# A Nanobody on an Acidic Helical Face: Reading the Substitutions

The surface our binder covered was helical. Along it ran small and greasy target residues, Met53, Ala57, Ala61, Trp64, Leu83, Val86 and Ile90, edged by acidic ones, Asp49, Glu52, Glu60, Glu78 and Glu82, with Lys79 among them. It belonged to luminal-binding protein 3-like, a plant protein whose family are chaperones of the endoplasmic reticulum; the sequence shown may be a single domain of it.

Target sequence: MVKEAEMFAEEDKKIKESINAKNRFENYVYNMKSTINDKDKLADKIESDDKEMMESALKEAMEWLDDNQKAEKEDFDEKLKELEQVCNPIIKKVYDKSGGARSPSESDDDDDNIHEL

The binder was a nanobody of 125 residues, numbered sequentially along the chain.

Starting binder sequence: EVQLVESGGGLVQPGGSLRLSCAASGFPIGLYIIAWFRQAPGKEREGVSGIRPITGTTYYADSVKGRFTISSDNAKNTVYLQMNSLRPEDTAVYYCARAKSIFIKNLDPSDYKYWGKGTLVTVSS

In the starting model, three binder loops met the target. From CDR1, Pro28 lay against Asp49 and Glu52, Leu31 sat among Met53, Ala57 and Val86, and Tyr32 both touched and hydrogen-bonded Glu60. From CDR2, Ile54 reached Pro89 and Ile90. From CDR3, Ser101 hydrogen-bonded Glu60, Ile102 rested on Ala57 and Glu60, Phe103 filled a site formed by Ala61, Trp64, Lys79, Glu82 and Leu83, and Lys105 paired with Glu82.

All structures and outcomes here were computed by a structure prediction model, and no experiment has confirmed them. Each substitution was made on the working design, meaning the best design so far.

## Trial 1: Tyr32→Gln

As long as Tyr32→Gln was included, the binder was predicted to underperform the working design by a wide margin, so Tyr32 stayed. This CDR1 tyrosine had covered part of the target's Glu60 and hydrogen-bonded it. With glutamine, the model no longer settled on a clear placement against the target. Glutamine is polar but has no aromatic ring, and losing that flat surface probably mattered.

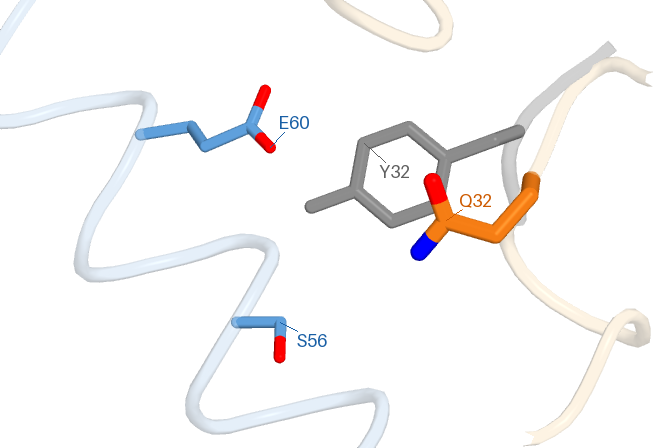
Tyr32→Gln near target residues Ser56 and Glu60, with the old side chain in gray, the new one in orange, the target's residues in blue, and the variant laid onto the earlier design's pose. Each close-up shows one of several predicted models, with close polar atoms joined by dashes; the description keeps to bonds found in a majority of the models.

## Trial 2: Ile29→Leu

Predicted binding after Ile29→Leu was far worse than that of the working design, and the substitution was dropped. Ile29, in CDR1, had made only marginal contact with the target's Met53. Leucine is just as greasy and the same size, differing only in where it branches, yet the binder's position became uncertain. The contacts do not explain so large a loss.

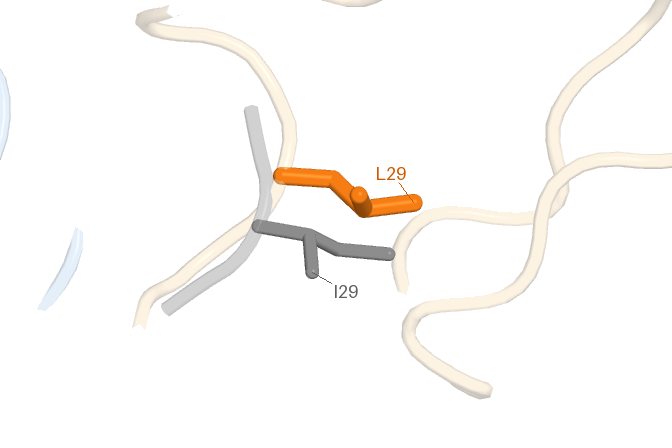
Ile29→Leu, with no target residue close enough to be drawn.

## Trial 3: Phe103→Glu

The predicted outcome for Phe103→Glu, with the working design as the point of comparison, was a large loss, and Phe103 was kept. In CDR3, this phenylalanine had rested on the target's Ala61, Trp64, Lys79, Glu82 and Leu83. Glutamate left no dependable arrangement to read contacts from. A likely reason is that it swapped a greasy ring for a negative charge on a surface already rich in acids; Lys79 alone did not rescue it.

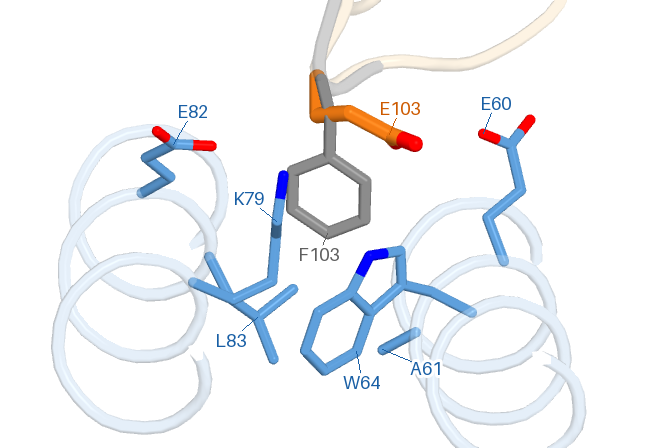
Phe103→Glu near target residues Glu60, Ala61, Trp64, Lys79, Glu82 and Leu83, with the variant laid onto the earlier design's pose.

## Trial 4: Ile102→Met

As long as Ile102→Met was included, the binder was predicted to outbind the working design by a wide margin, and Met102 was carried forward. Ile102 had touched the target's Ala57 and Glu60, with its backbone hydrogen-bonded to Glu60. Met102 kept all of that, while neighboring Ser101 lost its own hydrogen bond to Glu60. The contact list therefore does not account for the gain. Methionine's longer, more flexible greasy chain may have suited the site better, but that is only an inference.

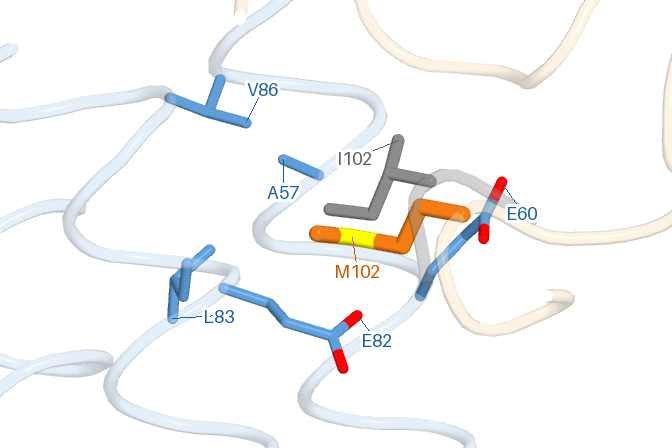
Ile102→Met near target residues Ala57, Glu60, Glu82, Leu83 and Val86.

## Trial 5: Gly30→Phe

Predicted binding after Gly30→Phe was far worse than that of the working design, which went on unchanged. Gly30, in CDR1, had no side chain and only grazed the target's Met53. Phenylalanine offered a large greasy ring near greasy neighbors, but the modelled binding position became unreliable. The sheer bulk added at a spot that had held none was probably the problem.

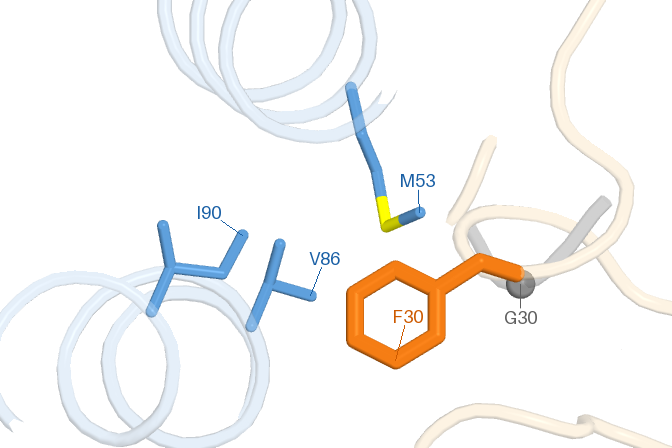
Gly30→Phe near target residues Met53, Val86 and Ile90, with the variant laid onto the earlier design's pose.

## Trial 6: Lys105→Asp

The predicted outcome for Lys105→Asp, compared with the working design, was a large loss, and Lys105 remained. This CDR3 lysine had formed salt bridges with the target's Glu78 and Glu82 and lay against Glu82. Aspartate reversed the charge. The salt bridges vanished, and the new acid sat close to Glu78, where like charges would be expected to repel.

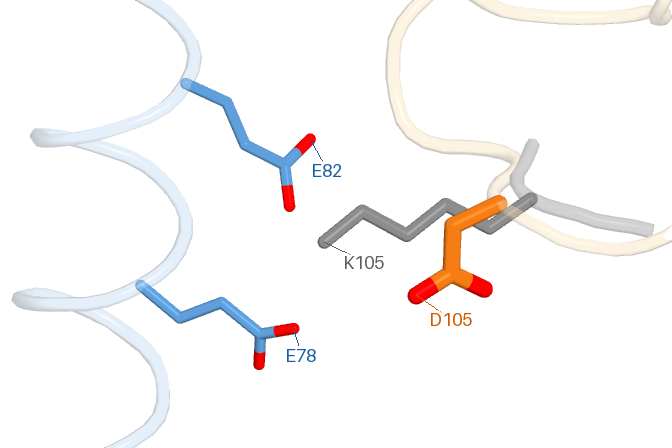
Lys105→Asp near target residues Glu78 and Glu82.

## Trial 7: Arg52→Gly

As long as Arg52→Gly was included, the binder was predicted to fall far short of the working design, so Arg52 was retained. From CDR2, Arg52 had made a salt bridge with the target's Glu82, the same acid that Lys105 engaged. Glycine has no side chain to replace it, and the model lost a firm view of the complex. Removing a positive charge facing an acidic patch is the likely cause.

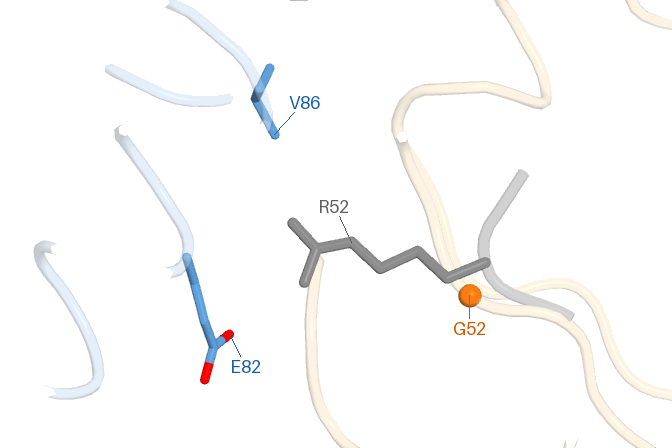
Arg52→Gly near target residues Glu82 and Val86, with the variant laid onto the earlier design's pose.

## Trial 8: Met102→Arg

Predicted binding after Met102→Arg was far worse than that of the working design, and Met102 held its place. Methionine had been resting on the target's Ala57 and Glu60, with its backbone hydrogen-bonded to Glu60. Arginine might have been expected to enjoy that glutamate, yet no trustworthy placement emerged. Perhaps a charged side chain was poorly suited to a site where greasy ones had been accommodated.

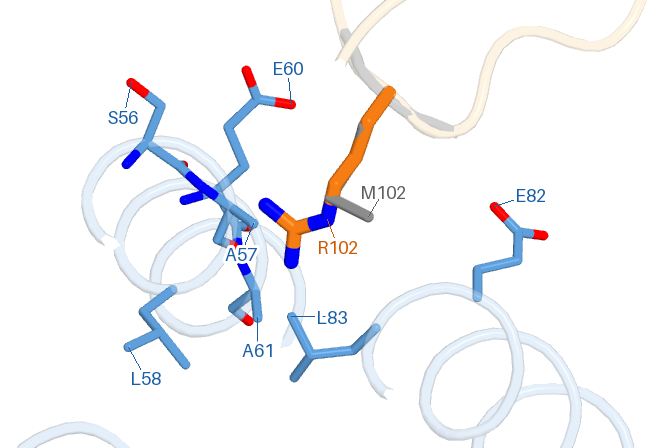
Met102→Arg near target residues Ser56, Ala57, Leu58, Glu60, Ala61, Glu82 and Leu83, with the variant laid onto the earlier design's pose.

## Trial 9: Ser101→Ile

Set against the working design, Ser101→Ile was predicted to be a large loss, and Ser101 stayed. By this point the CDR3 serine made only slight contact with the target's Glu60. Isoleucine left the binding arrangement unresolved. It is bulkier than serine and cannot hydrogen-bond through its side chain, a plausible handicap beside a charged glutamate, though so light a contact explains little of the drop.

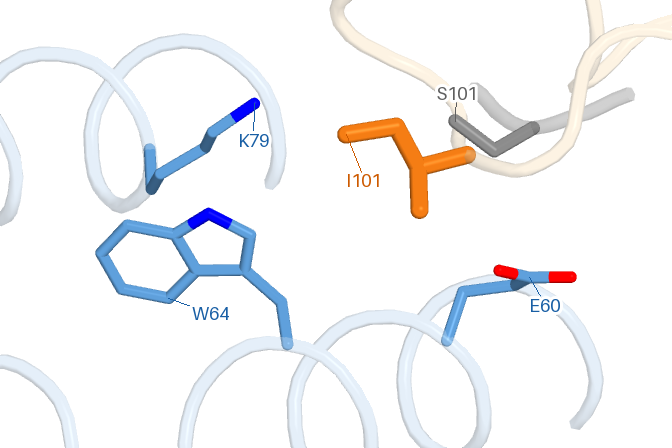
Ser101→Ile near target residues Glu60, Trp64 and Lys79.

## Trial 10: Phe103→Pro

As long as Phe103→Pro was included, the binder was predicted to underperform the working design badly, and Phe103 was kept again. The phenylalanine had been covering Ala61, Trp64, Lys79 and Glu82 on the target. With proline, the model could not commit to a pose. Proline is smaller and not aromatic, so it probably could not fill the same space.

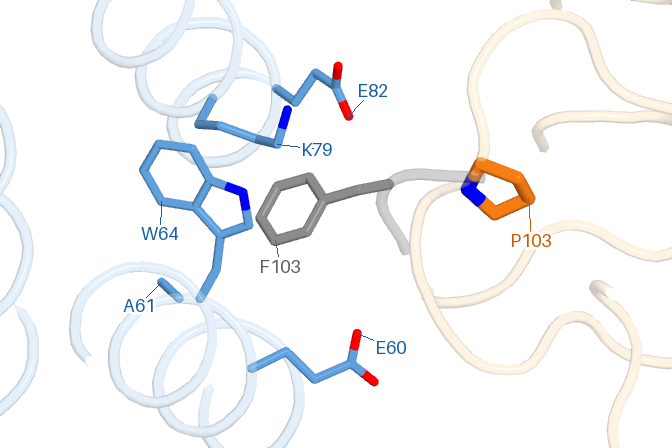
Phe103→Pro near target residues Glu60, Ala61, Trp64, Lys79 and Glu82, with the variant laid onto the earlier design's pose.

## Trial 11: Tyr32→Trp

Predicted binding after Tyr32→Trp was better than that of the working design, a plain gain, and Trp32 was carried forward. Tyr32 had touched and hydrogen-bonded the target's Glu60. Trp32 kept a hydrogen bond to Glu60 and now lay against Ser56, while Pro28 gave up a contact with Met53. Tryptophan is larger, still aromatic and still able to hydrogen-bond, which probably suited this spot.

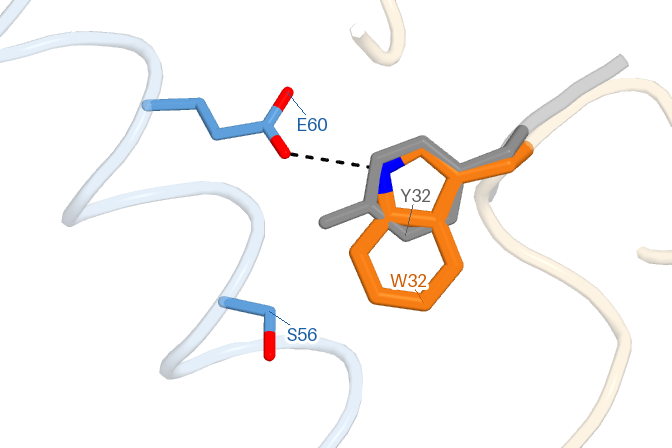
Tyr32→Trp near target residues Ser56 and Glu60.

## Trial 12: Phe103→Tyr

The predicted outcome for Phe103→Tyr, measured against the working design, was a plain loss, and Phe103 survived once more. Tyrosine kept the ring and the contacts with the target's Trp64, Lys79 and Glu82, and its side chain gained a hydrogen bond to the backbone of Lys79. It lost the contact with Ala61. The added polar group may have fitted this greasy site less well, and the new hydrogen bond did not make up for it.

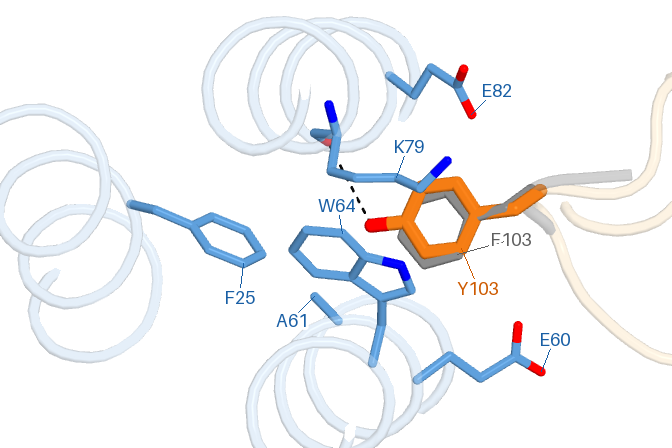
Phe103→Tyr near target residues Phe25, Glu60, Ala61, Trp64, Lys79 and Glu82.

## Trial 13: Phe27→Tyr

As long as Phe27→Tyr was included, the binder was predicted to outbind the working design, again by a plain margin, and Tyr27 was carried forward. Phe27, at the edge of CDR1, had only brushed the target's Glu52, and Tyr27 showed no steady contact with the target at all. Direct contacts therefore do not explain the gain.

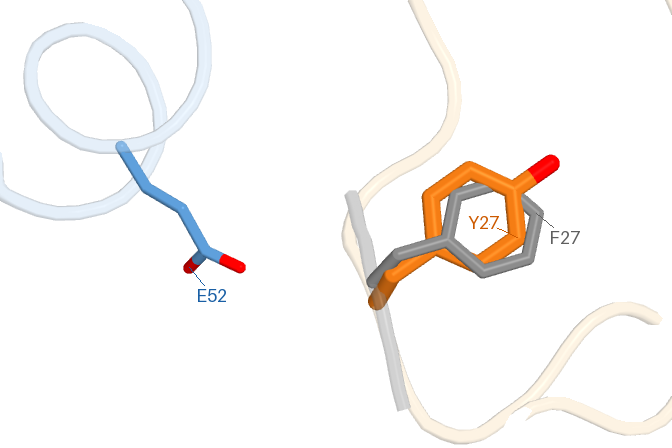
Phe27→Tyr near target residue Glu52.

## Trial 14: Trp32→Ile

Predicted binding after Trp32→Ile was far worse than that of the working design, so Trp32 remained. The tryptophan had been lying against Ser56 and Glu60 on the target and hydrogen-bonding Glu60. Isoleucine is greasy but has neither a ring nor a polar group, and the model's placement of the binder fell into doubt. The loss of both features together is a reasonable explanation.

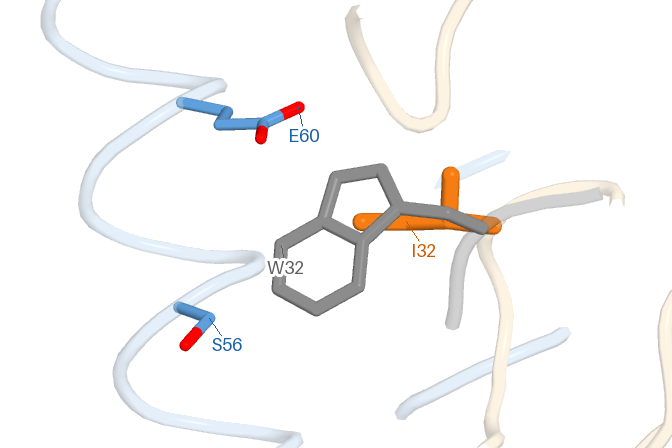
Trp32→Ile near target residues Ser56 and Glu60, with the variant laid onto the earlier design's pose.

## Trial 15: Leu31→Met

The predicted outcome for Leu31→Met, relative to the working design, was a large loss, and Leu31 was kept. Met31 still touched the same target residues as before, Met53, Ser56, Ala57 and Val86. What changed was nearby: Ile54, in CDR2, lost its contacts with Met53 and Ile90. Methionine's different shape may have disturbed that neighbor, but the contacts alone hardly justify so large a drop.

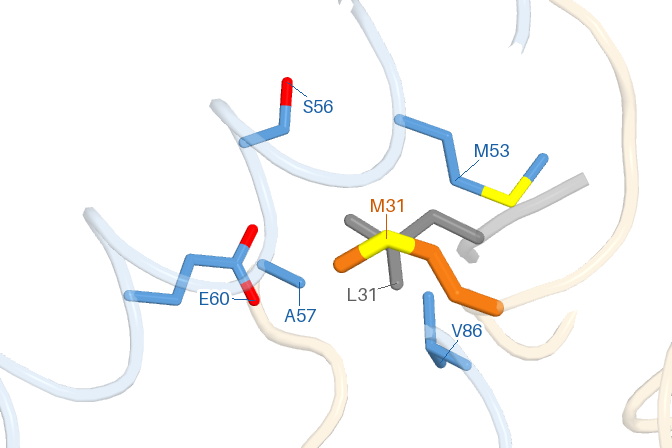
Leu31→Met near target residues Met53, Ser56, Ala57, Glu60 and Val86.

## The final design

The overall best was the design carrying Ile102→Met, Tyr32→Trp and Phe27→Tyr, predicted to bind far better than the starting binder.

Final binder sequence: EVQLVESGGGLVQPGGSLRLSCAASGYPIGLWIIAWFRQAPGKEREGVSGIRPITGTTYYADSVKGRFTISSDNAKNTVYLQMNSLRPEDTAVYYCARAKSMFIKNLDPSDYKYWGKGTLVTVSS

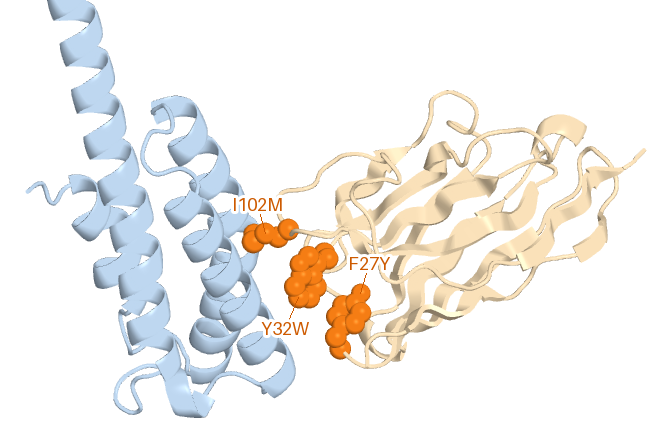
The whole final complex, with the target in pale blue, the binder in pale orange, and the side chains that differ from the start as orange spheres.

## What this target wants from a binder

The predictions favor a greasy core with positive charge beside it. At position 103, they favor phenylalanine against the target's Ala61, Trp64, Lys79 and Glu82; tyrosine was worse, and glutamate and proline far worse. At 102, methionine beat isoleucine, and arginine failed badly. At 31, leucine was strongly preferred to methionine, so greasy side chains were not interchangeable.

Position 32 wants an aromatic ring that can also hydrogen-bond Glu60: tryptophan came out ahead of tyrosine, while glutamine, lacking the ring, and isoleucine, lacking both features, did far worse. Lysine at 105 and arginine at 52 answered the acids Glu78 and Glu82, and the predictions warn against reversing the first charge or deleting the second.

Light contact did not mean freedom to change. Gly30, Ser101 and Ile29 each touched little, yet the one replacement tried at each was heavily penalized, while tyrosine at 27 helped without steady contact. Pro28 and Ile54 also sat at the interface but were never varied, so their best side chains remain open.